Engineer: The target is the bacterial RNA-binding protein JIR001_01680: MLYEKVKQATNMVIGTKQTKKAIEQGKAQEVIVAKDADDKVTAPIISMCRDRGIAVVHVDSMRELGKACGIEVGAAAVAILK
The starting antibody Fv, numbered sequentially along each chain, is: VH: QVQLQESGPGLVKPSETLSLTCTVSGFSASSSSIHWVRQAPGKGLEWLGVIHKTGYINYNTPFTSRLTISVDTSKNQFSLKLSSVTAADTAVYYCARTLDWVFDHWGQGTLVTVSS VL: EIVLTQSPDFQSVTPKEKVTITCRASQSIEDQLHWYQQKPDQSPKLLIKHANQLQSGIPSRFSGSGSGTDFTLTINSLEAEDAATYYCQQMQMFPVTFGQGTKLEIK

A model of the two together, with the target as the first chain:
Amino acid sequence: MLYEKVKQATNMVIGTKQTKKAIEQGKAQEVIVAKDADDKVTAPIISMCRDRGIAVVHVDSMRELGKACGIEVGAAAVAILK
Amino acid sequence: QVQLQESGPGLVKPSETLSLTCTVSGFSASSSSIHWVRQAPGKGLEWLGVIHKTGYINYNTPFTSRLTISVDTSKNQFSLKLSSVTAADTAVYYCARTLDWVFDHWGQGTLVTVSS
Amino acid sequence: EIVLTQSPDFQSVTPKEKVTITCRASQSIEDQLHWYQQKPDQSPKLLIKHANQLQSGIPSRFSGSGSGTDFTLTINSLEAEDAATYYCQQMQMFPVTFGQGTKLEIK
């Protein structure tokens, strides 16, 4: 299942702002982005990850990503923390 | 039956910290996400943040540096603290429960006035 | 941030008339659009969830439609007690946002 890694994560931040912060601070081990999010939202995150060698996983849906995180709001991006 | 009730001081001085409690009943605090929403007099609804049932927290961007949301599951209580308040923080403050991705129950709201 | 724009901001209406309020999202939110009613000095009350699902206990004169970016709340035969402000709200992504509100008054 595409979302299993997120469901099993024990330390993460949820949402684009917190994800960008975690990347900037060097705390992000892996970043997950939703394909149905606006490119204006996700492209900066993908670029930041590429520049820093952080793995990016693409998933289909903001709604399913939020659900996989155990929350009841959609999420465009999530960072699994080191 | 599900109930949420906000409580706290009605008056807070500028530069001080606004502190509110949302007491819940009819469901366990550990099983639901609680959002905080405010409404300045005569204005619309402004989302402040959420503590998710998982314990993760999200804040609205303007409040990230001043807002703390927490839960005490043993007391079925959620808390909001907003530091360094100004007159712009005068509002009715609501807590709301999420069920099936919607706010199905809201507290009655509590007015907080920031004034010298 | 997903901006929700309601129309109209204000409407003065006659009882028993049909009222239509629209909400437009700045990007697709699928069916994650919800409608709330707020009467003066009261907390918001959920009316319609997931664009078109009537909440239990809400009169059948209320209905919702739409998906993606364009949504409508309809009151088929307005009653005096429906004088209130109506808000749309999205849960598709953070931050959670509301429309600016539509105030209905009775003529």

Analyst: All structures and effects here come from a prediction model, and real binding may differ.

Engineer: What do heavy Y56->D and N58->L do in the first round?

Analyst: They are predicted to weaken binding greatly. In CDR-H2, Y56 rests against target M12 and I14, while N58 hydrogen-bonds to the I14 backbone. The variant has no reliable pose, but aspartate probably suits that nonpolar patch poorly, and leucine's side chain cannot make the bond.

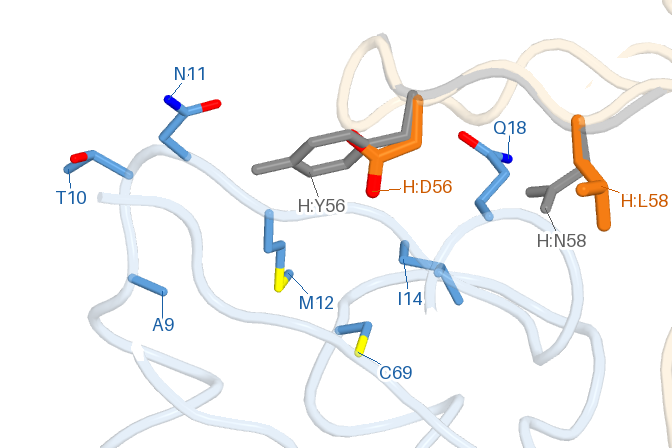
Heavy Y56->D and N58->L are overlaid on the earlier pose near target M12 and I14, with old side chains gray, new ones orange and target residues blue. Here and below, any dashes link polar atoms that lie close in one sampled model; a bond that most other predictions lack is treated as absent in the text.

Engineer: What about heavy H52->F with light F94->I?

Analyst: Computed binding goes up, making this the working design. Heavy F52 keeps histidine's contact with target I71 and adds V73. In CDR-L3, I94 leaves target I71, stays on V73 and gains a backbone hydrogen bond with G74, perhaps because a smaller side chain lets the loop settle. Light M93 reaches target A76, while light V96 leaves V73. This round cannot separate the mutations.

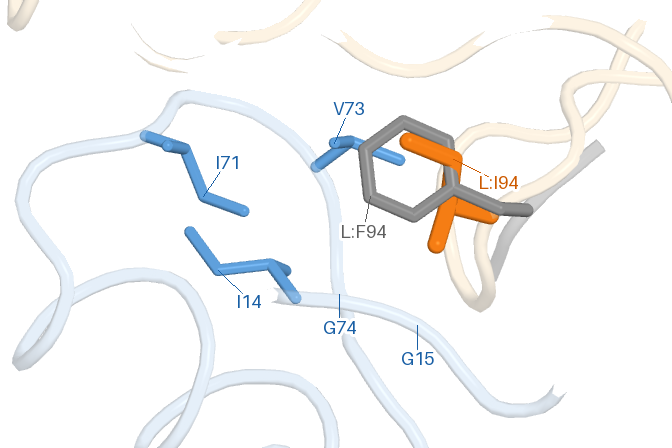
Light F94->I is shown with target I71, V73 and G74.

Engineer: And light Q92->M with I94->Y?

Analyst: The pair is predicted to be strongly deleterious. Light Q92 and I94 touch target M62 and V73 respectively, and both bond backbone to backbone with G74. Bulky tyrosine might disturb that pairing, though no dependable pose shows it.

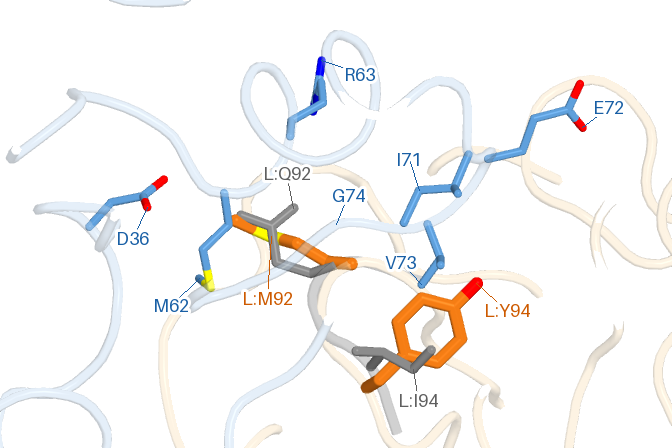
Light Q92->M and I94->Y are superimposed on the earlier pose near target M62, V73 and G74.

Engineer: How do heavy T54->N and W101->F fare?

Analyst: Computed binding drops sharply. W101 in CDR-H3 spreads across target R63, G66, K67 and E72 through G74; phenylalanine retains only R63, E72 and V73. Light I94 also loses its bond to target G74. Heavy N54 adds a hydrogen bond to the target C69 backbone, so the smaller ring is the likelier cause.

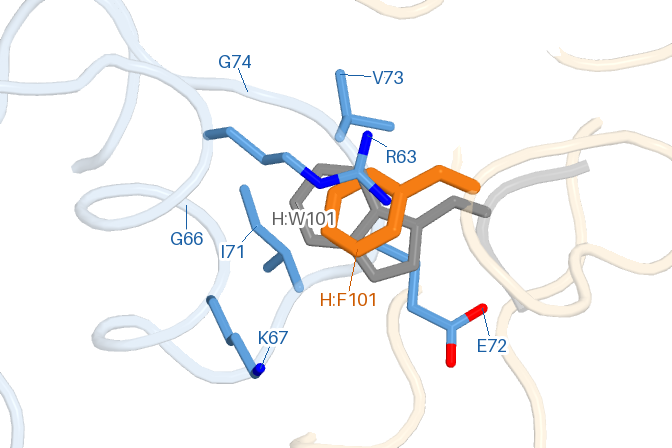
Heavy W101->F appears beside target R63, K67, E72 and V73.

Engineer: Suppose heavy W101->F comes with light M93->Q.

Analyst: Predicted binding is again much weaker, this time without a trustworthy pose. Besides shrinking the heavy-chain ring, this puts a polar amide where light M93 meets the nonpolar target residues V41, M62 and A76. Both could cost packing.

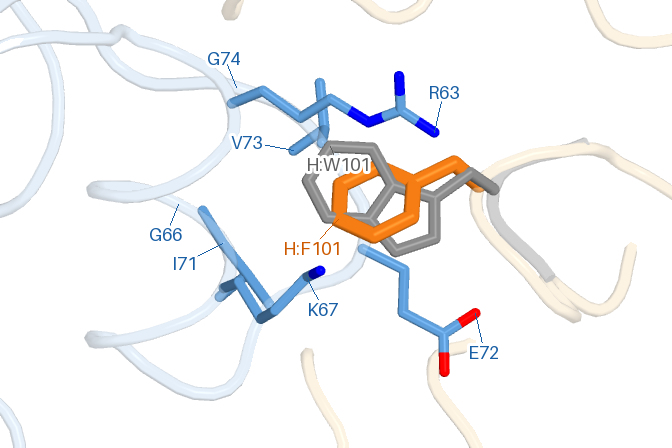
Target R63, G66, K67 and V73 surround heavy W101->F.

Engineer: What does light I94->F do alone?

Analyst: It is predicted to be neutral, so I94 stays. Phenylalanine regains target I71 but gives up the G74 bond. Heavy Y56 replaces N58 in bonding to target I14, light Q32 bonds to target R63, and heavy K53 loses its salt bridge to target E72. The gains and losses may cancel.

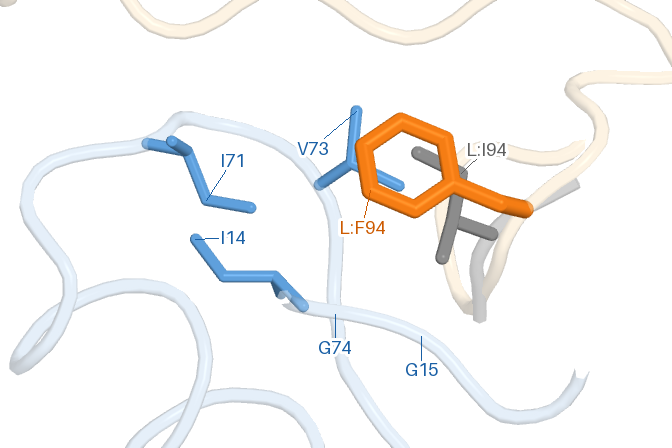
Light I94->F is drawn near target I71, V73 and G74.

Engineer: And heavy F52->H alone?

Analyst: It is predicted to strengthen binding and joins the working design. Histidine keeps target I71 and loses V73, so the contacts don't explain the gain. Only light F94->I now separates this design from the start, which supports isoleucine there when heavy 52 is histidine.

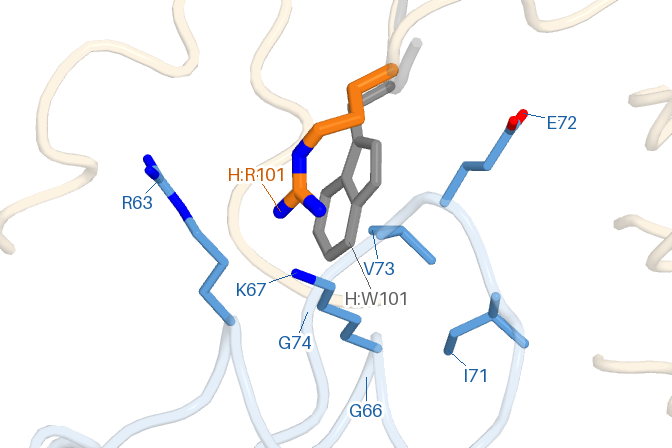
Heavy W101->R is drawn with target R63, K67, E72 and V73.

Engineer: Before that mutation is made, while the working design still has heavy F52, what do heavy Y56->P and W101->R do?

Analyst: In that preceding round, computed binding falls steeply, and the pose is uncertain. The pair removes the aromatic rings covering target M12 and I14 on one side and R63, K67 and V73 on the other. Proline may distort CDR-H2, and arginine may be repelled by target R63 and K67. Heavy F52->H is therefore made without them.

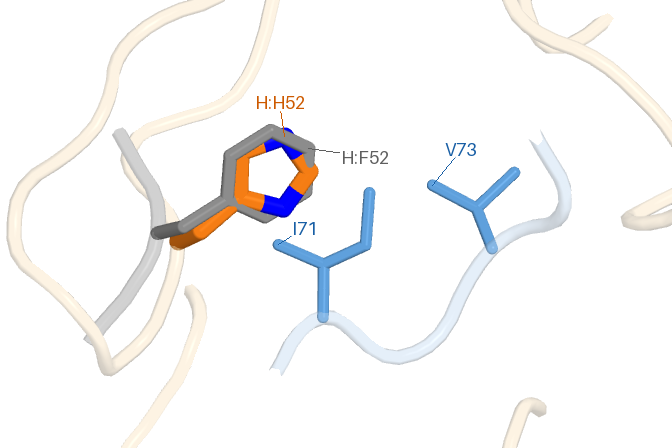
Heavy F52->H sits beside target I71 and V73.

Engineer: With heavy H52 in place, what about heavy H52->L and light I94->S?

Analyst: A large loss of binding is predicted. Heavy H52 and light I94 cover target I71 and V73. No pose is reliable, but small, polar serine probably covers valine poorly, and leucine may not fit the space of a flat ring.

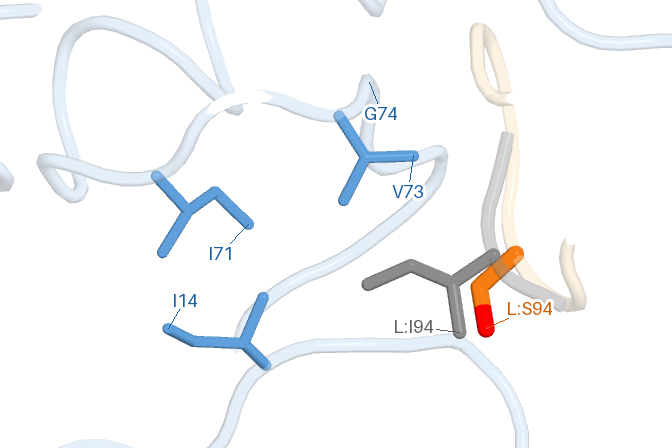
Light I94->S is overlaid on the earlier pose near target I71, V73 and G74.

Engineer: And heavy T98->Y with light M91->L?

Analyst: Computed binding goes far down. Heavy T98 touches target E72, while light M91 lies on target V73 and pairs with the G74 backbone. A large ring and a branched chain might crowd this loop, although the variant cannot be placed with confidence.

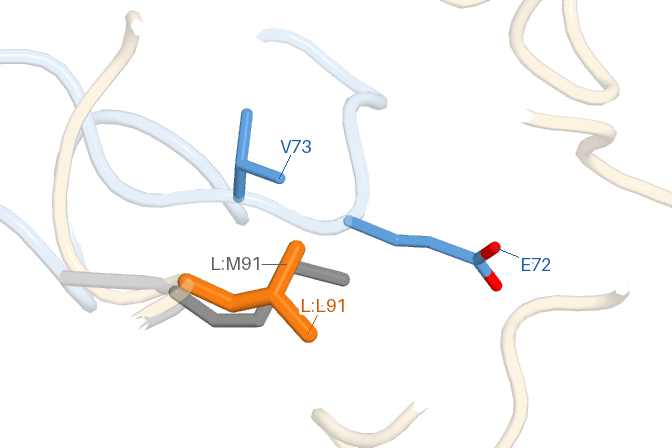
Light M91->L is shown with target E72 and V73.

Engineer: What happens with heavy Y56->A and light D31->R?

Analyst: Predicted binding is about unchanged, and the working design stands. Heavy A56 only grazes target I14, losing tyrosine's packing and backbone bond. Light D31 hardly reaches target R63 in this pose, and arginine finds no stable partner. Heavy W101 gains target G74 as light M91 leaves V73. The tyrosine seems dispensable, at least in this pairing.

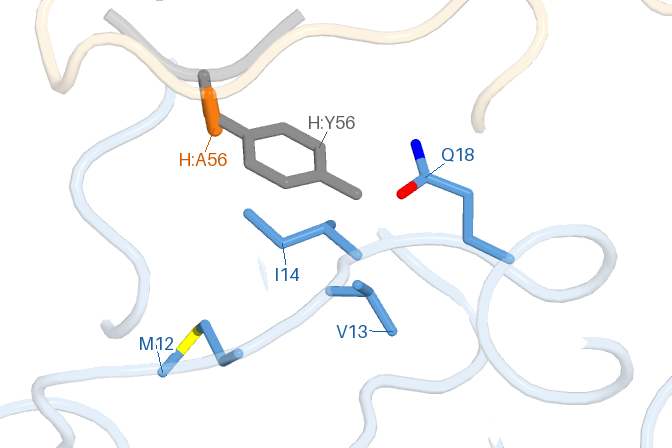
Heavy Y56->A appears near target M12, V13 and I14.

Engineer: How about heavy T98->H with light M91->Y?

Analyst: They are predicted to weaken binding greatly. Heavy H98 still touches target E72, and light Y91 keeps the bond to target G74 but cedes V73 to light V96. Heavy D100 also ends up near the like charge of target E72. Rings may fit this region poorly.

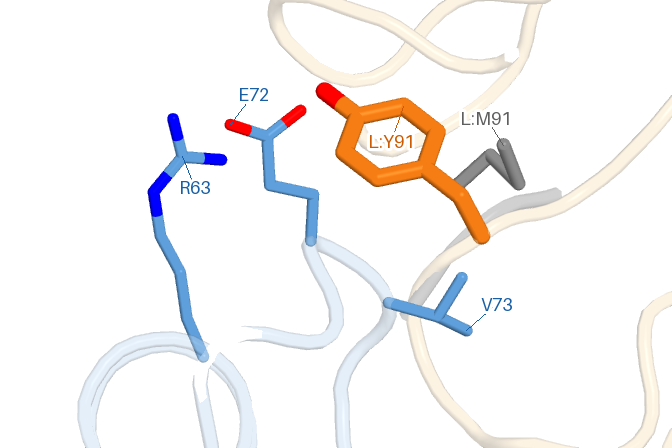
Light M91->Y is drawn beside target R63, E72 and V73.

Engineer: And heavy K53->E with Y56->R?

Analyst: That is predicted to be strongly deleterious. Heavy K53's salt bridge to target E72 disappears, as does heavy T54's contact with target G70. Heavy R56 bonds to the target backbone around V6 and C69, but apparently new hydrogen bonds cannot make up for the disruption.

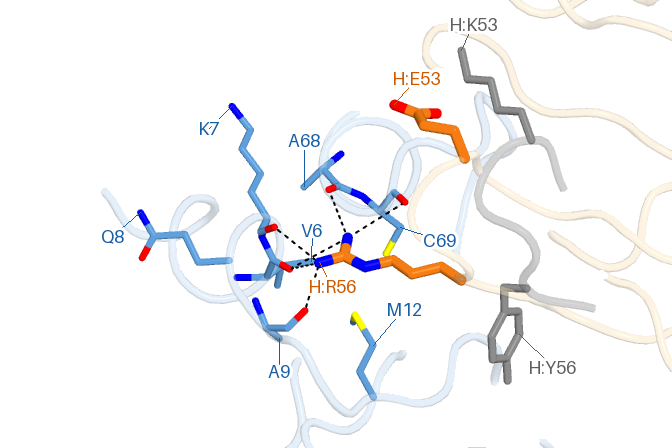
Heavy Y56->R and K53->E are shown with target V6, K7, M12 and C69.

Engineer: What about heavy N58->L with light M91->N?

Analyst: Computed binding drops sharply, leaving no dependable pose. Leucine lacks the amide that bonds to target I14, and asparagine is shorter and more polar than the methionine on target V73. Either could be responsible.

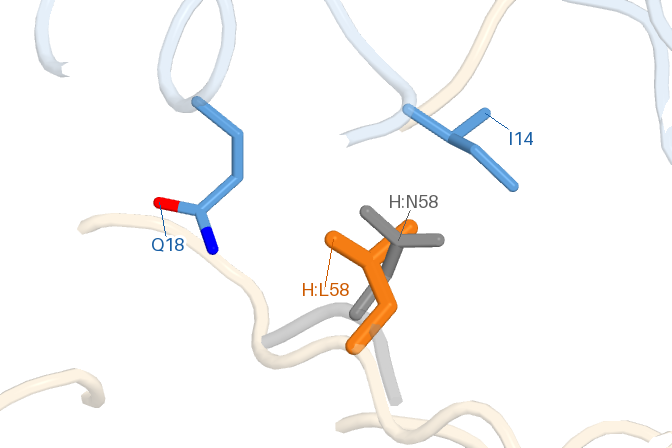
Heavy N58->L is superimposed on the earlier pose near target I14 and Q18.

Engineer: And heavy T54->N with light Q32->L?

Analyst: The pair is predicted to be beneficial and enters the working design. Where threonine merely touches target G70, heavy N54 hydrogen-bonds to the C69 and G70 backbone. In CDR-L1, L32 turns a marginal contact with target R63 into packing, plausibly along arginine's nonpolar stem. Heavy W101 also gains target G74. Neither mutation is isolated, so the credit belongs to the pair.

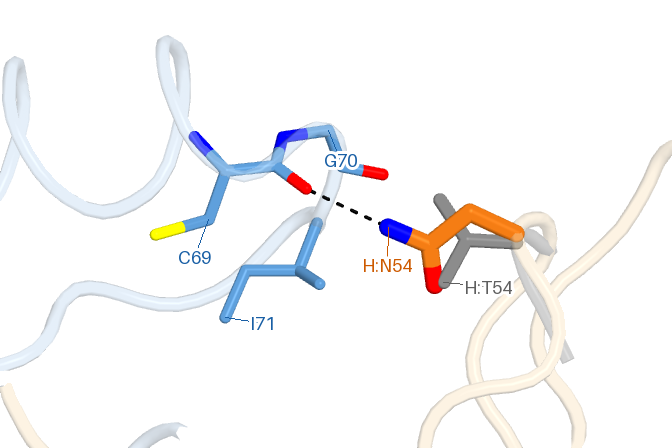
Heavy T54->N sits beside target C69, G70 and I71.

Engineer: How do heavy Y56->N and W101->Y fare?

Analyst: Computed binding goes down. Heavy N56 bonds to the backbone of target M12, and heavy Y101 to that of target R63 and K67. However, tryptophan's packing against target K67 and G74 and its backbone bond to E72 vanish, along with light I94's bond to G74. Broad coverage may matter more than added polar contacts.

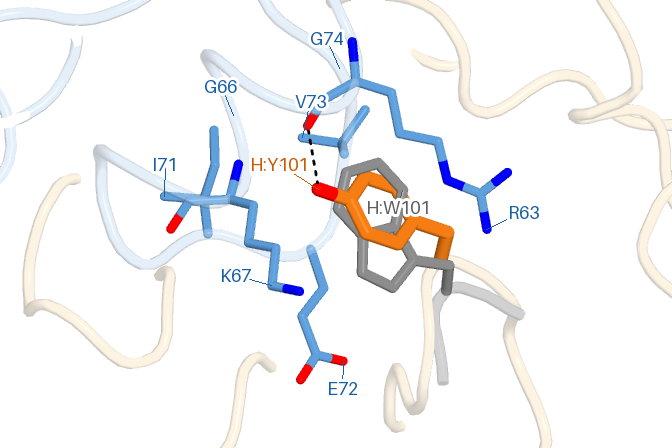
Heavy W101->Y appears with target R63, K67, E72 and G74.

Engineer: What do heavy T98->L and L99->E do?

Analyst: They are predicted to weaken binding. Heavy 98 still rests on target E72 and heavy 99 still only brushes it, so the contacts offer no explanation. Repulsion between the glutamates is one possibility.

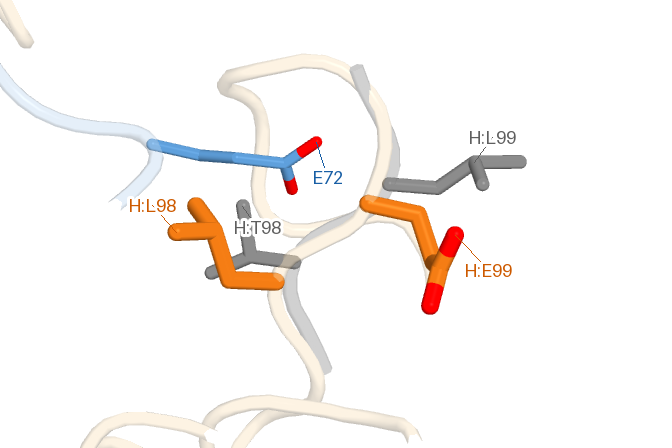
Heavy T98->L and L99->E are drawn near target E72.

Engineer: And heavy Y56->H with N58->G?

Analyst: Predicted binding is far weaker. Histidine preserves the packing against target M12 and I14, but glycine loses the I14 backbone bond, and heavy I57 loses its bond to target Q18. This points toward heavy N58, although it is never changed alone.

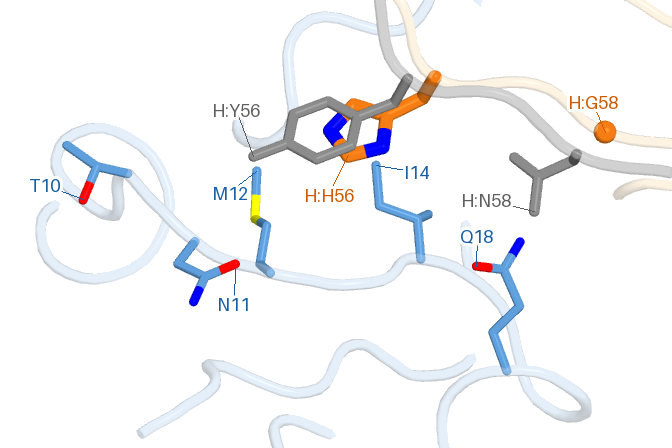
Heavy Y56->H and N58->G are shown with target M12, I14 and Q18.

Engineer: Which design comes out best overall?

Analyst: The one carrying heavy T54->N, light Q32->L and light F94->I. It has a confidently modelled interface and is predicted to bind far better than the start: VH: QVQLQESGPGLVKPSETLSLTCTVSGFSASSSSIHWVRQAPGKGLEWLGVIHKNGYINYNTPFTSRLTISVDTSKNQFSLKLSSVTAADTAVYYCARTLDWVFDHWGQGTLVTVSS VL: EIVLTQSPDFQSVTPKEKVTITCRASQSIEDLLHWYQQKPDQSPKLLIKHANQLQSGIPSRFSGSGSGTDFTLTINSLEAEDAATYYCQQMQMIPVTFGQGTKLEIK

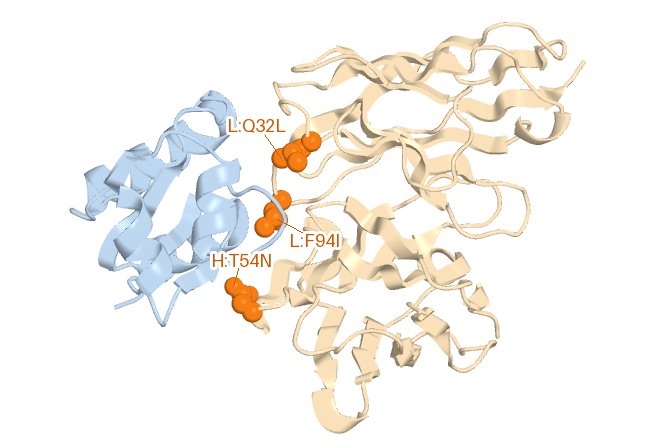
The whole complex shows the target in pale blue, the binder in pale orange and the side chains that differ from the start as orange spheres.

Engineer: What does this target want from a binder?

Analyst: The predictions favor a close fit around the target loop from G70 to G74. That means a broad tryptophan at heavy 101, histidine at heavy 52, a positive heavy K53 facing target E72, and light M91, Q92 and I94 pairing with the target G74 backbone while the methionine and isoleucine cover V73. On the flanks, they favor asparagines at heavy 54 and 58 for bonding to target backbone, and nonpolar light L32 and M93 against target R63 and M62.

Heavy 56 and light 31 appear to allow some change. Mostly on the evidence of paired mutations, the predictions argue against replacing heavy W101, heavy N58 or light M91, enlarging heavy T98, or reversing the charge of heavy K53.